Designing an antibody Fv against a Streptomyces thioredoxin family protein

The binder covered a surface of a Streptomyces thioredoxin family protein formed by two helices and a neighboring strand-loop-strand segment, where hydrophobic side chains lay among acidic ones. Structures and effects on binding were all computed, and none was measured.

Target sequence: MKYASAVIEVNSVEQFSELLDTEPRLIVMFTATWCGPCRAIKPEFDRQSMEHGTVTFASVDIDRTPELARQFRIRQVPTFFAIVDGEQHDNFSGANWQRLDDMVHYLASH

Starting Fv: VH: EVQLQQSGAELVRPGALVKLSCKASGFNIRGYNIHWVKQRPEQGLEWIGRIYTLIGYAIYDPKFQGKASITADTSSNTAYLQLSSLTSEDTAVYYCARDPRTSRLSGLGYWGQGTSVTVSS VL: DIQMTQSPASLSVSVGETVTITCRASENINNLLAWYQQKQGKSPQLLVYAASNLADGVPSRFSGSGSGTQYSLKINSLQSEDFGNYYCQHYYSRKVWTFGGGTKLEIK

Predicted structure:
């Protein structure tokens, strides 16, 4: 159930295409239910989503939407992508709070 | 330096299938949408559809549903248009074009040179 | 689908004249409109996007205007290289993108 989060759960490639059409500043977290580091960093991802309204936060479960995981060549989770105007600007893997904060501020300043 | 290089002319029989290619140079197609446009002889432009190359998802004009299939191979920096069950109505020049980086504020700024497809019995 | 009605279908004019081509959309397209020039045997080339912005390298004698459902392309002091076909096109998000029927611009 949702609480205290503005993160959009993306469940299809079509839904992702809608975000690409409408959201100029997008951060995407690739995750999985079995991923301990994902669970550890998710509260910070949720918190950042509430604090940075000019940035759109999305999550993709690699098991639920494997087509997106293949398209982004996901080899580990969590993995984060910064997308500006439909173009990938940056990515990193792992539960790295500092890199996440840096990525969010990058998107917010653009 | 941004270029879209399309495959050569095709002469094909009715009922056949053809696959046209559109190779990008000077940019990486993965961050852009690629569109396909049809132009029959001495006629106007018809939008076929586009592919979101970042996610491999294509959208079509309903009149081309089942006729056209748009794909991309980002490792070869190439988009494709496949046309099936060809008829004389498919005789046309087919263009690929790049959607500018912002999905909200742009038209089709970069076009391929076109590929002529002739369907004859 | 959004229908694009372009007029005139053809126009015969002399070098140095001013030409206006119009395009009407069947519904509001929020200035998401482009104009293209296509010379015989060539690919289309973008002239104007977002109704009024000139694409890179397009001469300042071209200008676009309009809003809502009514749009125009104006060519001041027509040059010999300006003859050819012109198309409007909306690119309204999530809709089927459609072109106007075209305008053939011929030398008088």

Numbering is sequential along each chain. Binder residues are marked VH or VL, and unmarked residues are the target's.

In the starting model, CDR-H2 lay over the helices, and CDR-H1 and CDR-H3 reached the strands and loop. VH Arg50, VH Tyr52 and VL Arg94 converged on Asp21. Each round mutated the reference, the best design so far, and mutations were carried forward only when the variant replaced it.

Round 1 combined VH R30V and VH Y57N, and was predicted to weaken binding greatly. In CDR-H1, VH Arg30 had hydrogen-bonded to Gln88 and the Gln71 backbone, which a valine side chain cannot do. In CDR-H2, VH Tyr57 had covered Val13, Glu14 and Ser17 with a ring much broader than asparagine. The variant could not be placed reliably, and either loss may have been responsible.

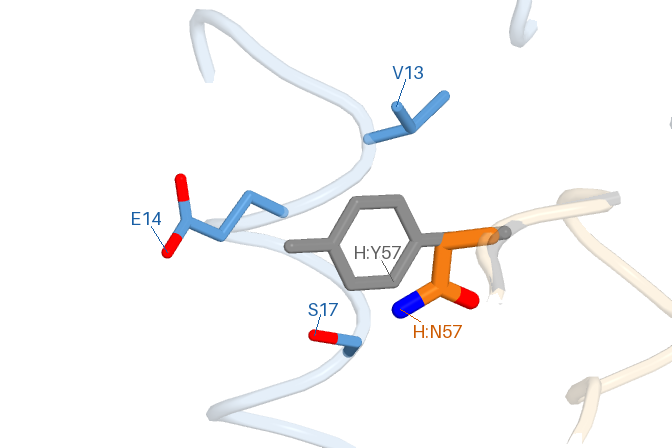
VH Y57N laid onto the reference pose near Val13, Glu14 and Ser17, with the old side chain gray, the new one orange and target residues blue. Throughout, dashed lines are the polar contacts of just the one model drawn; only those that persist from model to model count as bonds in the text.

In round 2, VH G31A, VH L54F and VL R94I were computed to be highly unfavorable, leaving no dependable pose. VH Gly31 had grazed Gly86 and Glu87, and VH Leu54 had rested against Leu20 and Phe72, so larger residues may have crowded either spot. Isoleucine also could not reproduce the bonds from VL Arg94, in CDR-L3, to Ser17 and Asp21.

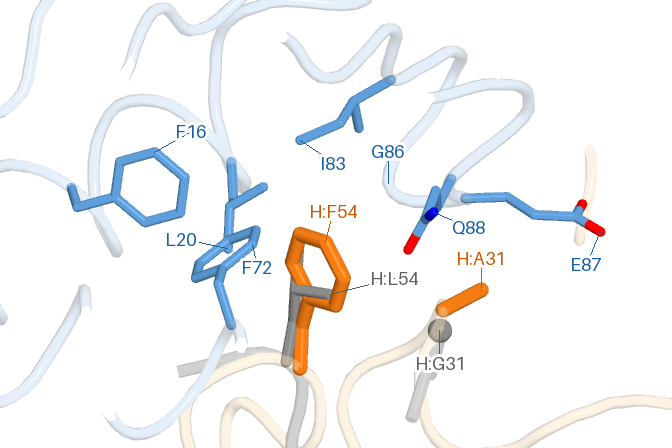
VH L54F and VH G31A with Leu20, Phe72, Gly86 and Glu87.

With VH I55Q and VH T102H in round 3, computed binding fell sharply. VH Ile55 had nestled among Val13, Phe16, Ser17, Leu20, Leu68 and Phe72, a mostly hydrophobic patch where burying a polar amide would probably be costly. Histidine meanwhile added bulk where VH Thr102, in CDR-H3, had leaned on Asp85. No reliable pose emerged.

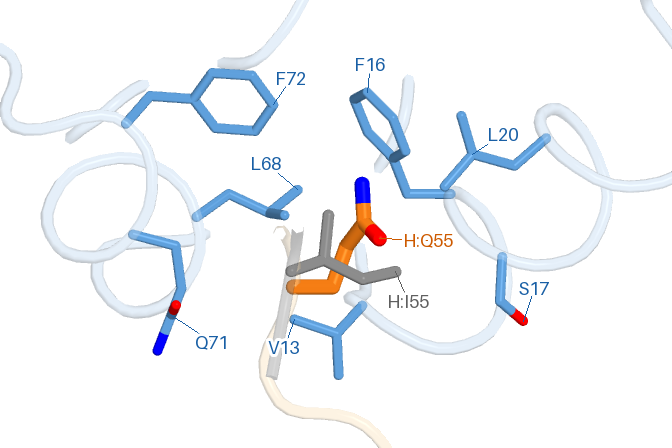
VH I55Q laid onto the reference pose among Phe16, Leu20, Leu68 and Phe72.

Round 4 tried VH T53G and VH L54M, which were predicted to be tolerated, with little change in binding. VH position 53 made no lasting target contact before or after. The flexible, nonpolar methionine kept leucine's contacts with Leu20 and Phe72 and also reached Ile83. With no net gain, the reference stayed.

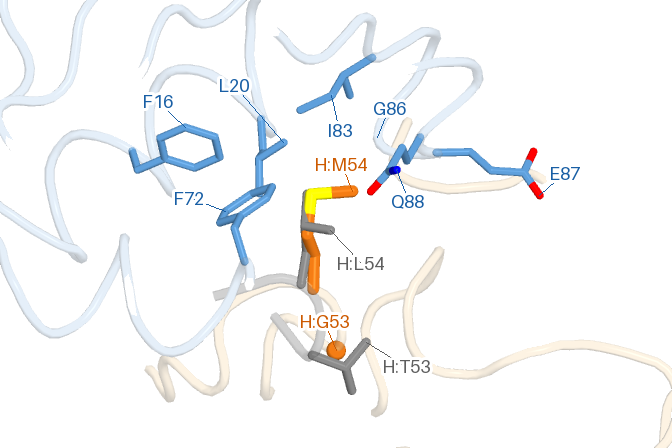
VH L54M and VH T53G near Leu20, Phe72 and Ile83.

VH Y52A and VH S103A, in round 5, were predicted to destabilize the complex severely. VH Tyr52 had laid its ring against Ser17, Leu20 and Asp21 and hydrogen-bonded to the aspartate, whereas VH Ser103 had only brushed Leu20 and Asp21. Losing the tyrosine was the likelier cause, although it was not tested alone and the variant's pose was uncertain.

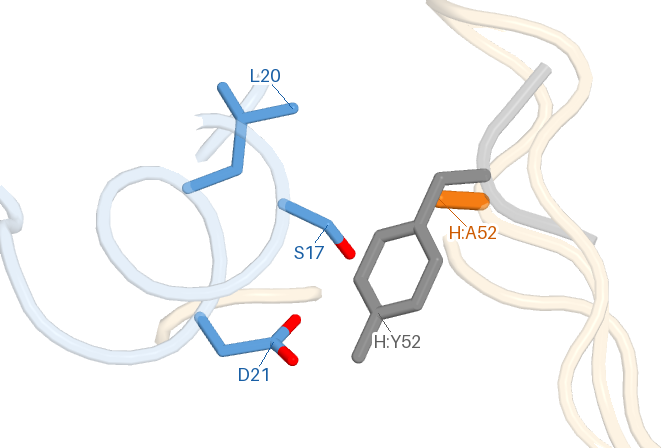
VH Y52A beside Ser17, Leu20 and Asp21.

Round 6 paired VH R30N with VH R101I, and computed binding dropped steeply. Asparagine can hydrogen-bond but may be too short to reach Gln71 and Gln88 as VH Arg30 had. Isoleucine could not keep the salt bridge from VH Arg101, in CDR-H3, to Glu87. The variant, which had no trustworthy pose, had thus lost positive charge opposite an acidic surface.

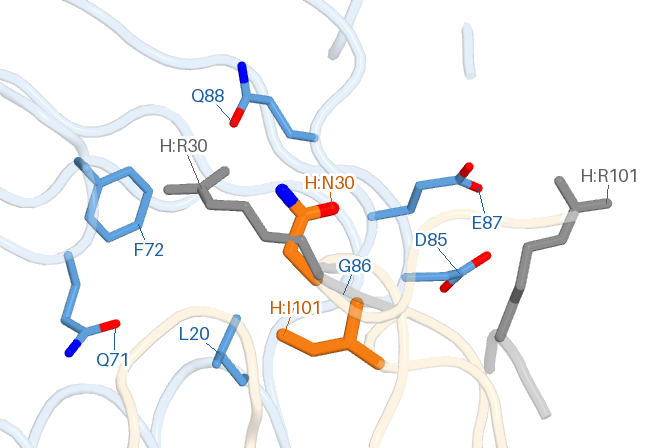
VH R101I and VH R30N laid onto the reference pose near Gln71, Glu87 and Gln88.

In round 7, VH G56S and VH Y57L were predicted to be very damaging. VH Gly56 had only skimmed Gln71, so its contacts offered little explanation. Leucine kept VH position 57 hydrophobic but lacked the flat ring that had covered Val13, Glu14 and Ser17. Shape may have mattered, though the pose was too uncertain to tell.

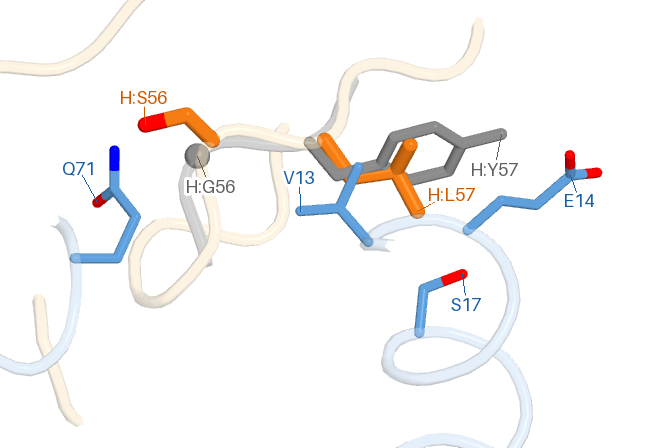
VH Y57L and VH G56S laid onto the reference pose near Val13, Glu14, Ser17 and Gln71.

Round 8 introduced VH Y32H and VH S103W, and computed binding was about the same. The histidine, in CDR-H1, hydrogen-bonded to Glu87, where tyrosine had made no persistent contact. The tryptophan only grazed Asp21, Thr22, Glu23 and Asp85, suggesting room for bulk but little to grip. VH Leu54 also reached Ile83. Neither mutation was kept.

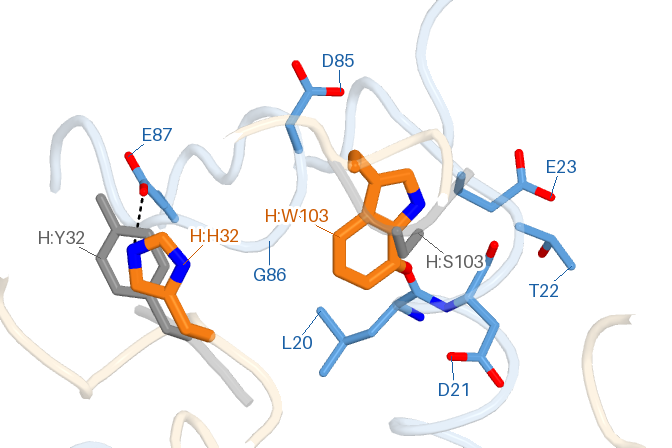
VH S103W and VH Y32H near Asp21, Asp85 and Glu87.

VH L54I, VH I55V and VH Y57F made up round 9 and were computed to be strongly unfavorable. Each looked conservative, yet the variant could not be docked with certainty. Isoleucine moved the branch point beside Leu20 and Phe72, valine offered less to the patch around Phe16 and Leu68, and phenylalanine dropped a hydroxyl near Glu14 and Ser17. Together they may have spoiled a close fit.

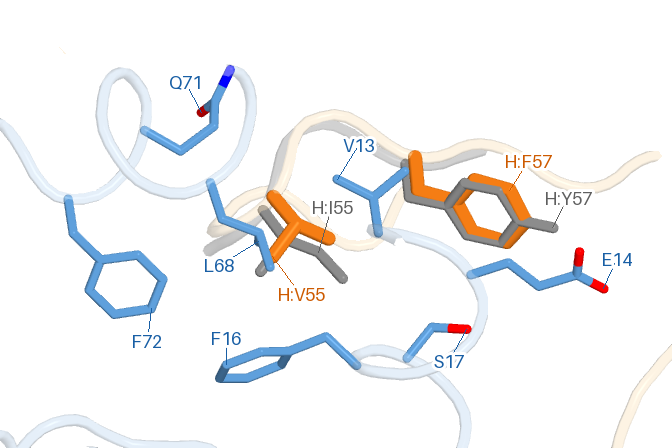
VH Y57F and VH I55V laid onto the reference pose near Val13, Phe16, Ser17 and Leu68.

Round 10, with VH Y57K and VL S93K, was predicted to weaken binding drastically and gave no credible pose. Lysines might seem suited to nearby Glu14 and Asp21. However, one displaced the ring lying on the helix, and the other put a long cation where VL Ser93 had lightly touched Asp21, already attended by arginines. Added positive charge was apparently not enough.

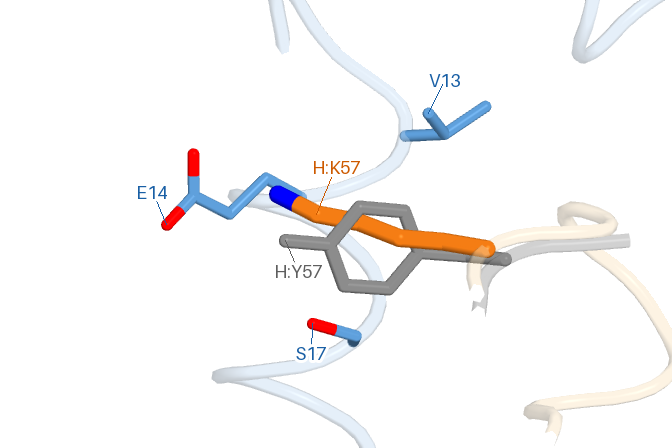
VH Y57K laid onto the reference pose beside Val13, Glu14 and Ser17.

In round 11, VH Y52I, VH Y57L and VH R101Y were predicted to destabilize the complex greatly. They removed both CDR-H2 rings from the helix around Ser17, along with the side chains that had hydrogen-bonded to Asp21 and formed a salt bridge with Glu87. With no reliable pose, these losses could not be weighed separately.

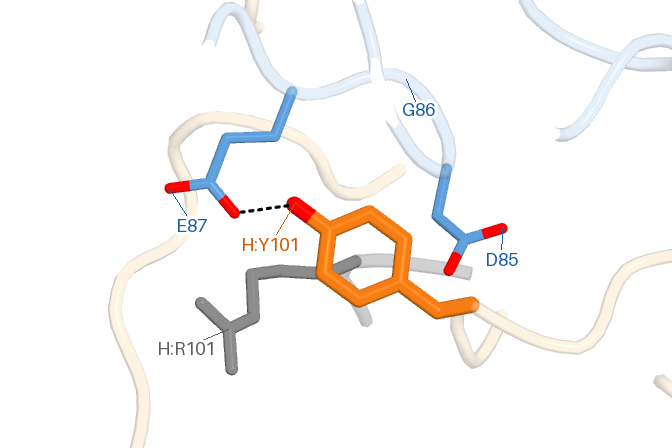
VH R101Y near Asp85, Gly86 and Glu87.

Round 12 brought VH P100I, VH S103G and VL Y92V, which were predicted to strengthen binding. VH position 100 and VL position 92 had no consistent target contact in either form. VH Gly103, however, formed a backbone-to-backbone hydrogen bond with Asp85. VH Thr102 also bonded to the Asp85 backbone, VH Leu105 settled against Asp21, and VH Leu54 reached Ile83. Removing a proline and adding a glycine may have let CDR-H3 fit more closely. All three mutations entered the new reference.

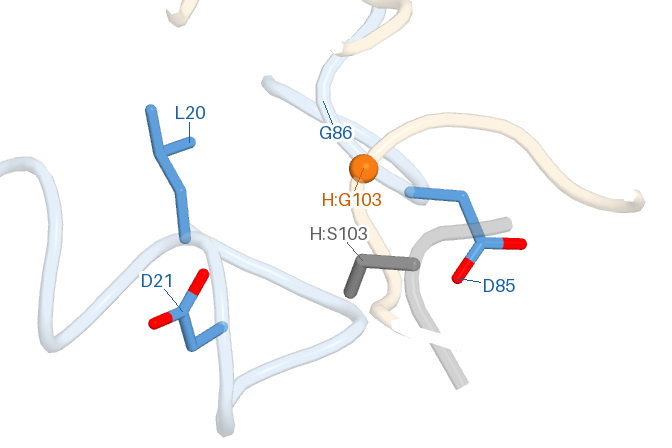
VH S103G near Leu20, Asp21, Asp85 and Gly86.

With VH I59V, VH R104T and VH L105S in round 13, computed binding went down. Valine lost a faint CDR-H2 contact with Ser17. In CDR-H3, threonine rested on Asp21, where arginine had loosely skirted Leu20, Asp21, Pro24 and Asp85, but serine gave up the leucine's contact with Asp21. Less nonpolar contact and less positive charge may both have contributed. The round 12 design remained the reference.

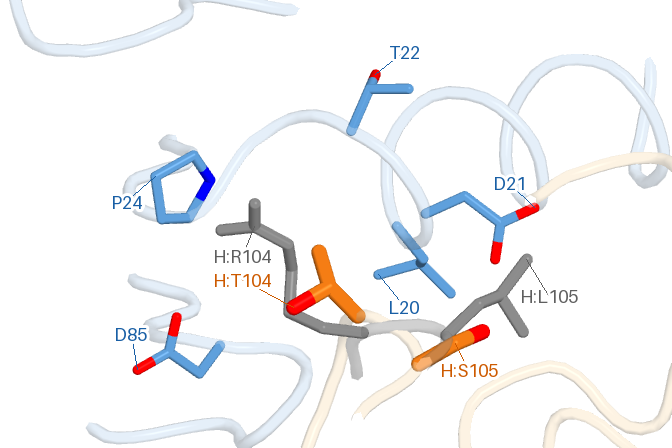
VH R104T and VH L105S near Leu20, Asp21, Pro24 and Asp85.

Round 14 tested VH R50Y, VH I55F and VH G103Q, a set predicted to be severely damaging. Tyrosine could not replace the salt bridge from VH Arg50 to Asp21, and phenylalanine may have fitted poorly among Phe16, Leu20, Leu68 and Phe72. Glutamine might also have disturbed the backbone bond to Asp85. The pose was too doubtful to separate these possibilities.

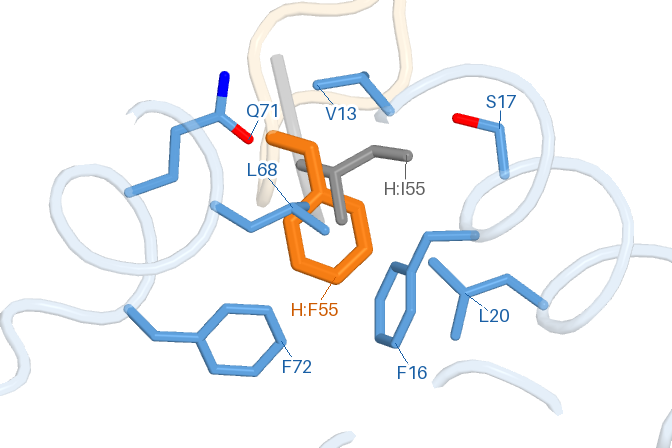
VH I55F among Phe16, Leu20, Leu68 and Phe72.

In round 15, VH Y32N and VH G56N were computed to be favorable. VH Asn32 gained a hydrogen bond to Glu87, while VH Asn56 merely grazed Gln71, as glycine had. VL Arg94 exchanged its bonds to Ser17 and Asp21 for a salt bridge with Glu18, and VH Thr102 lost its bond to Asp85. The Glu87 bond may have helped, but histidine had made one in round 8 without a net gain. Both mutations joined the reference.

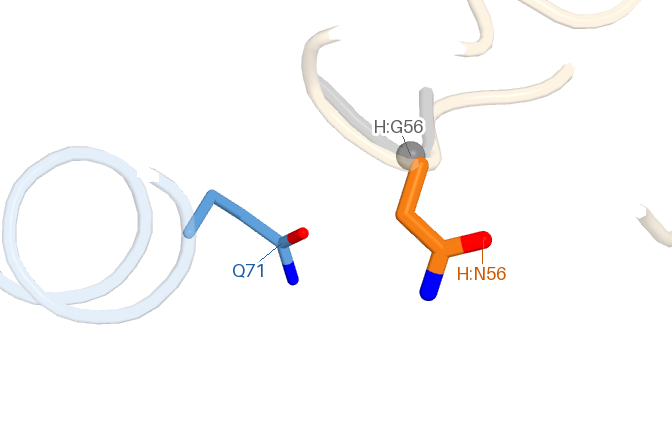
VH G56N beside Gln71.

Round 16 combined VH D99E in CDR-H3 with VL V96P in CDR-L3, and was predicted to stabilize the complex. Neither position held a lasting target contact before or after, and VH Leu105 lost its contact with Asp21 and VL Arg94 its salt bridge with Glu18. The contacts did not explain the gain, though a change in loop shape was possible. Both mutations were kept.

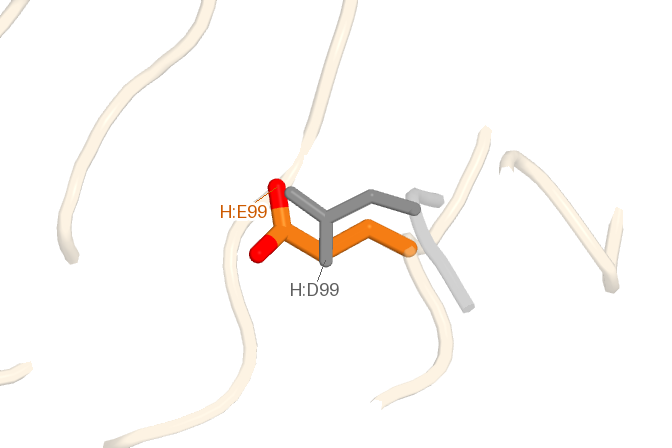
VH D99E, with no target residue close enough to be drawn.

The round 16 design was the best overall, with a confidently modelled interface and far stronger predicted binding than the start. It carried VH Y32N, G56N, D99E, P100I and S103G, plus VL Y92V and V96P. In its model, VH Arg101 bonded to Asp21 and the Leu20 backbone and lay against Asp85, VL Ser93 hydrogen-bonded to Asp21, and VL Arg94 again engaged Ser17 and Asp21.

Final Fv: VH: EVQLQQSGAELVRPGALVKLSCKASGFNIRGNNIHWVKQRPEQGLEWIGRIYTLINYAIYDPKFQGKASITADTSSNTAYLQLSSLTSEDTAVYYCAREIRTGRLSGLGYWGQGTSVTVSS VL: DIQMTQSPASLSVSVGETVTITCRASENINNLLAWYQQKQGKSPQLLVYAASNLADGVPSRFSGSGSGTQYSLKINSLQSEDFGNYYCQHYVSRKPWTFGGGTKLEIK

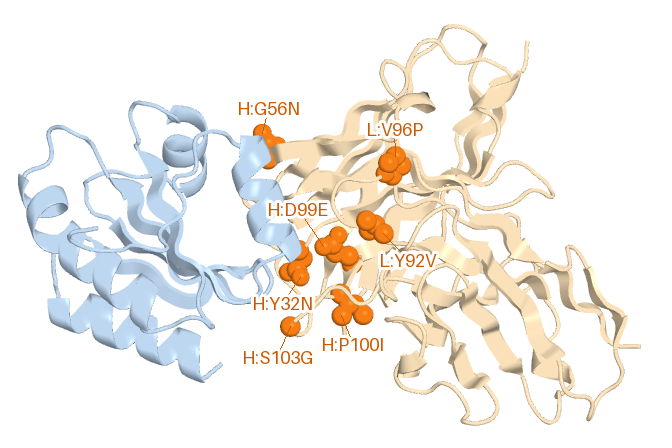
The final complex, with the target pale blue, the binder pale orange and side chains that differ from the start as orange spheres.

Because mutations always came in groups, the preferences of single positions remained inferences. The predictions favored aliphatic side chains on the hydrophobic patch around Phe16, Leu20, Leu68 and Phe72: isoleucine at VH 55, and leucine or methionine at VH 54. They favored tyrosines at VH 52 and VH 57 along the helix bearing Ser17. Asp21 was the polar center, served by arginines at VH 50, VH 101 and VL 94 and hydroxyls at VH 52 and VL 93. At the edge, VH Arg30 and VH Asn32 supplied hydrogen bonds to Gln71, Gln88 and Glu87.

The predictions argued against removing those tyrosines or arginines, putting a polar or aromatic residue at VH 55, or reshaping several CDR-H2 contacts at once. They favored keeping that core and varying loop positions that had little direct contact with the target.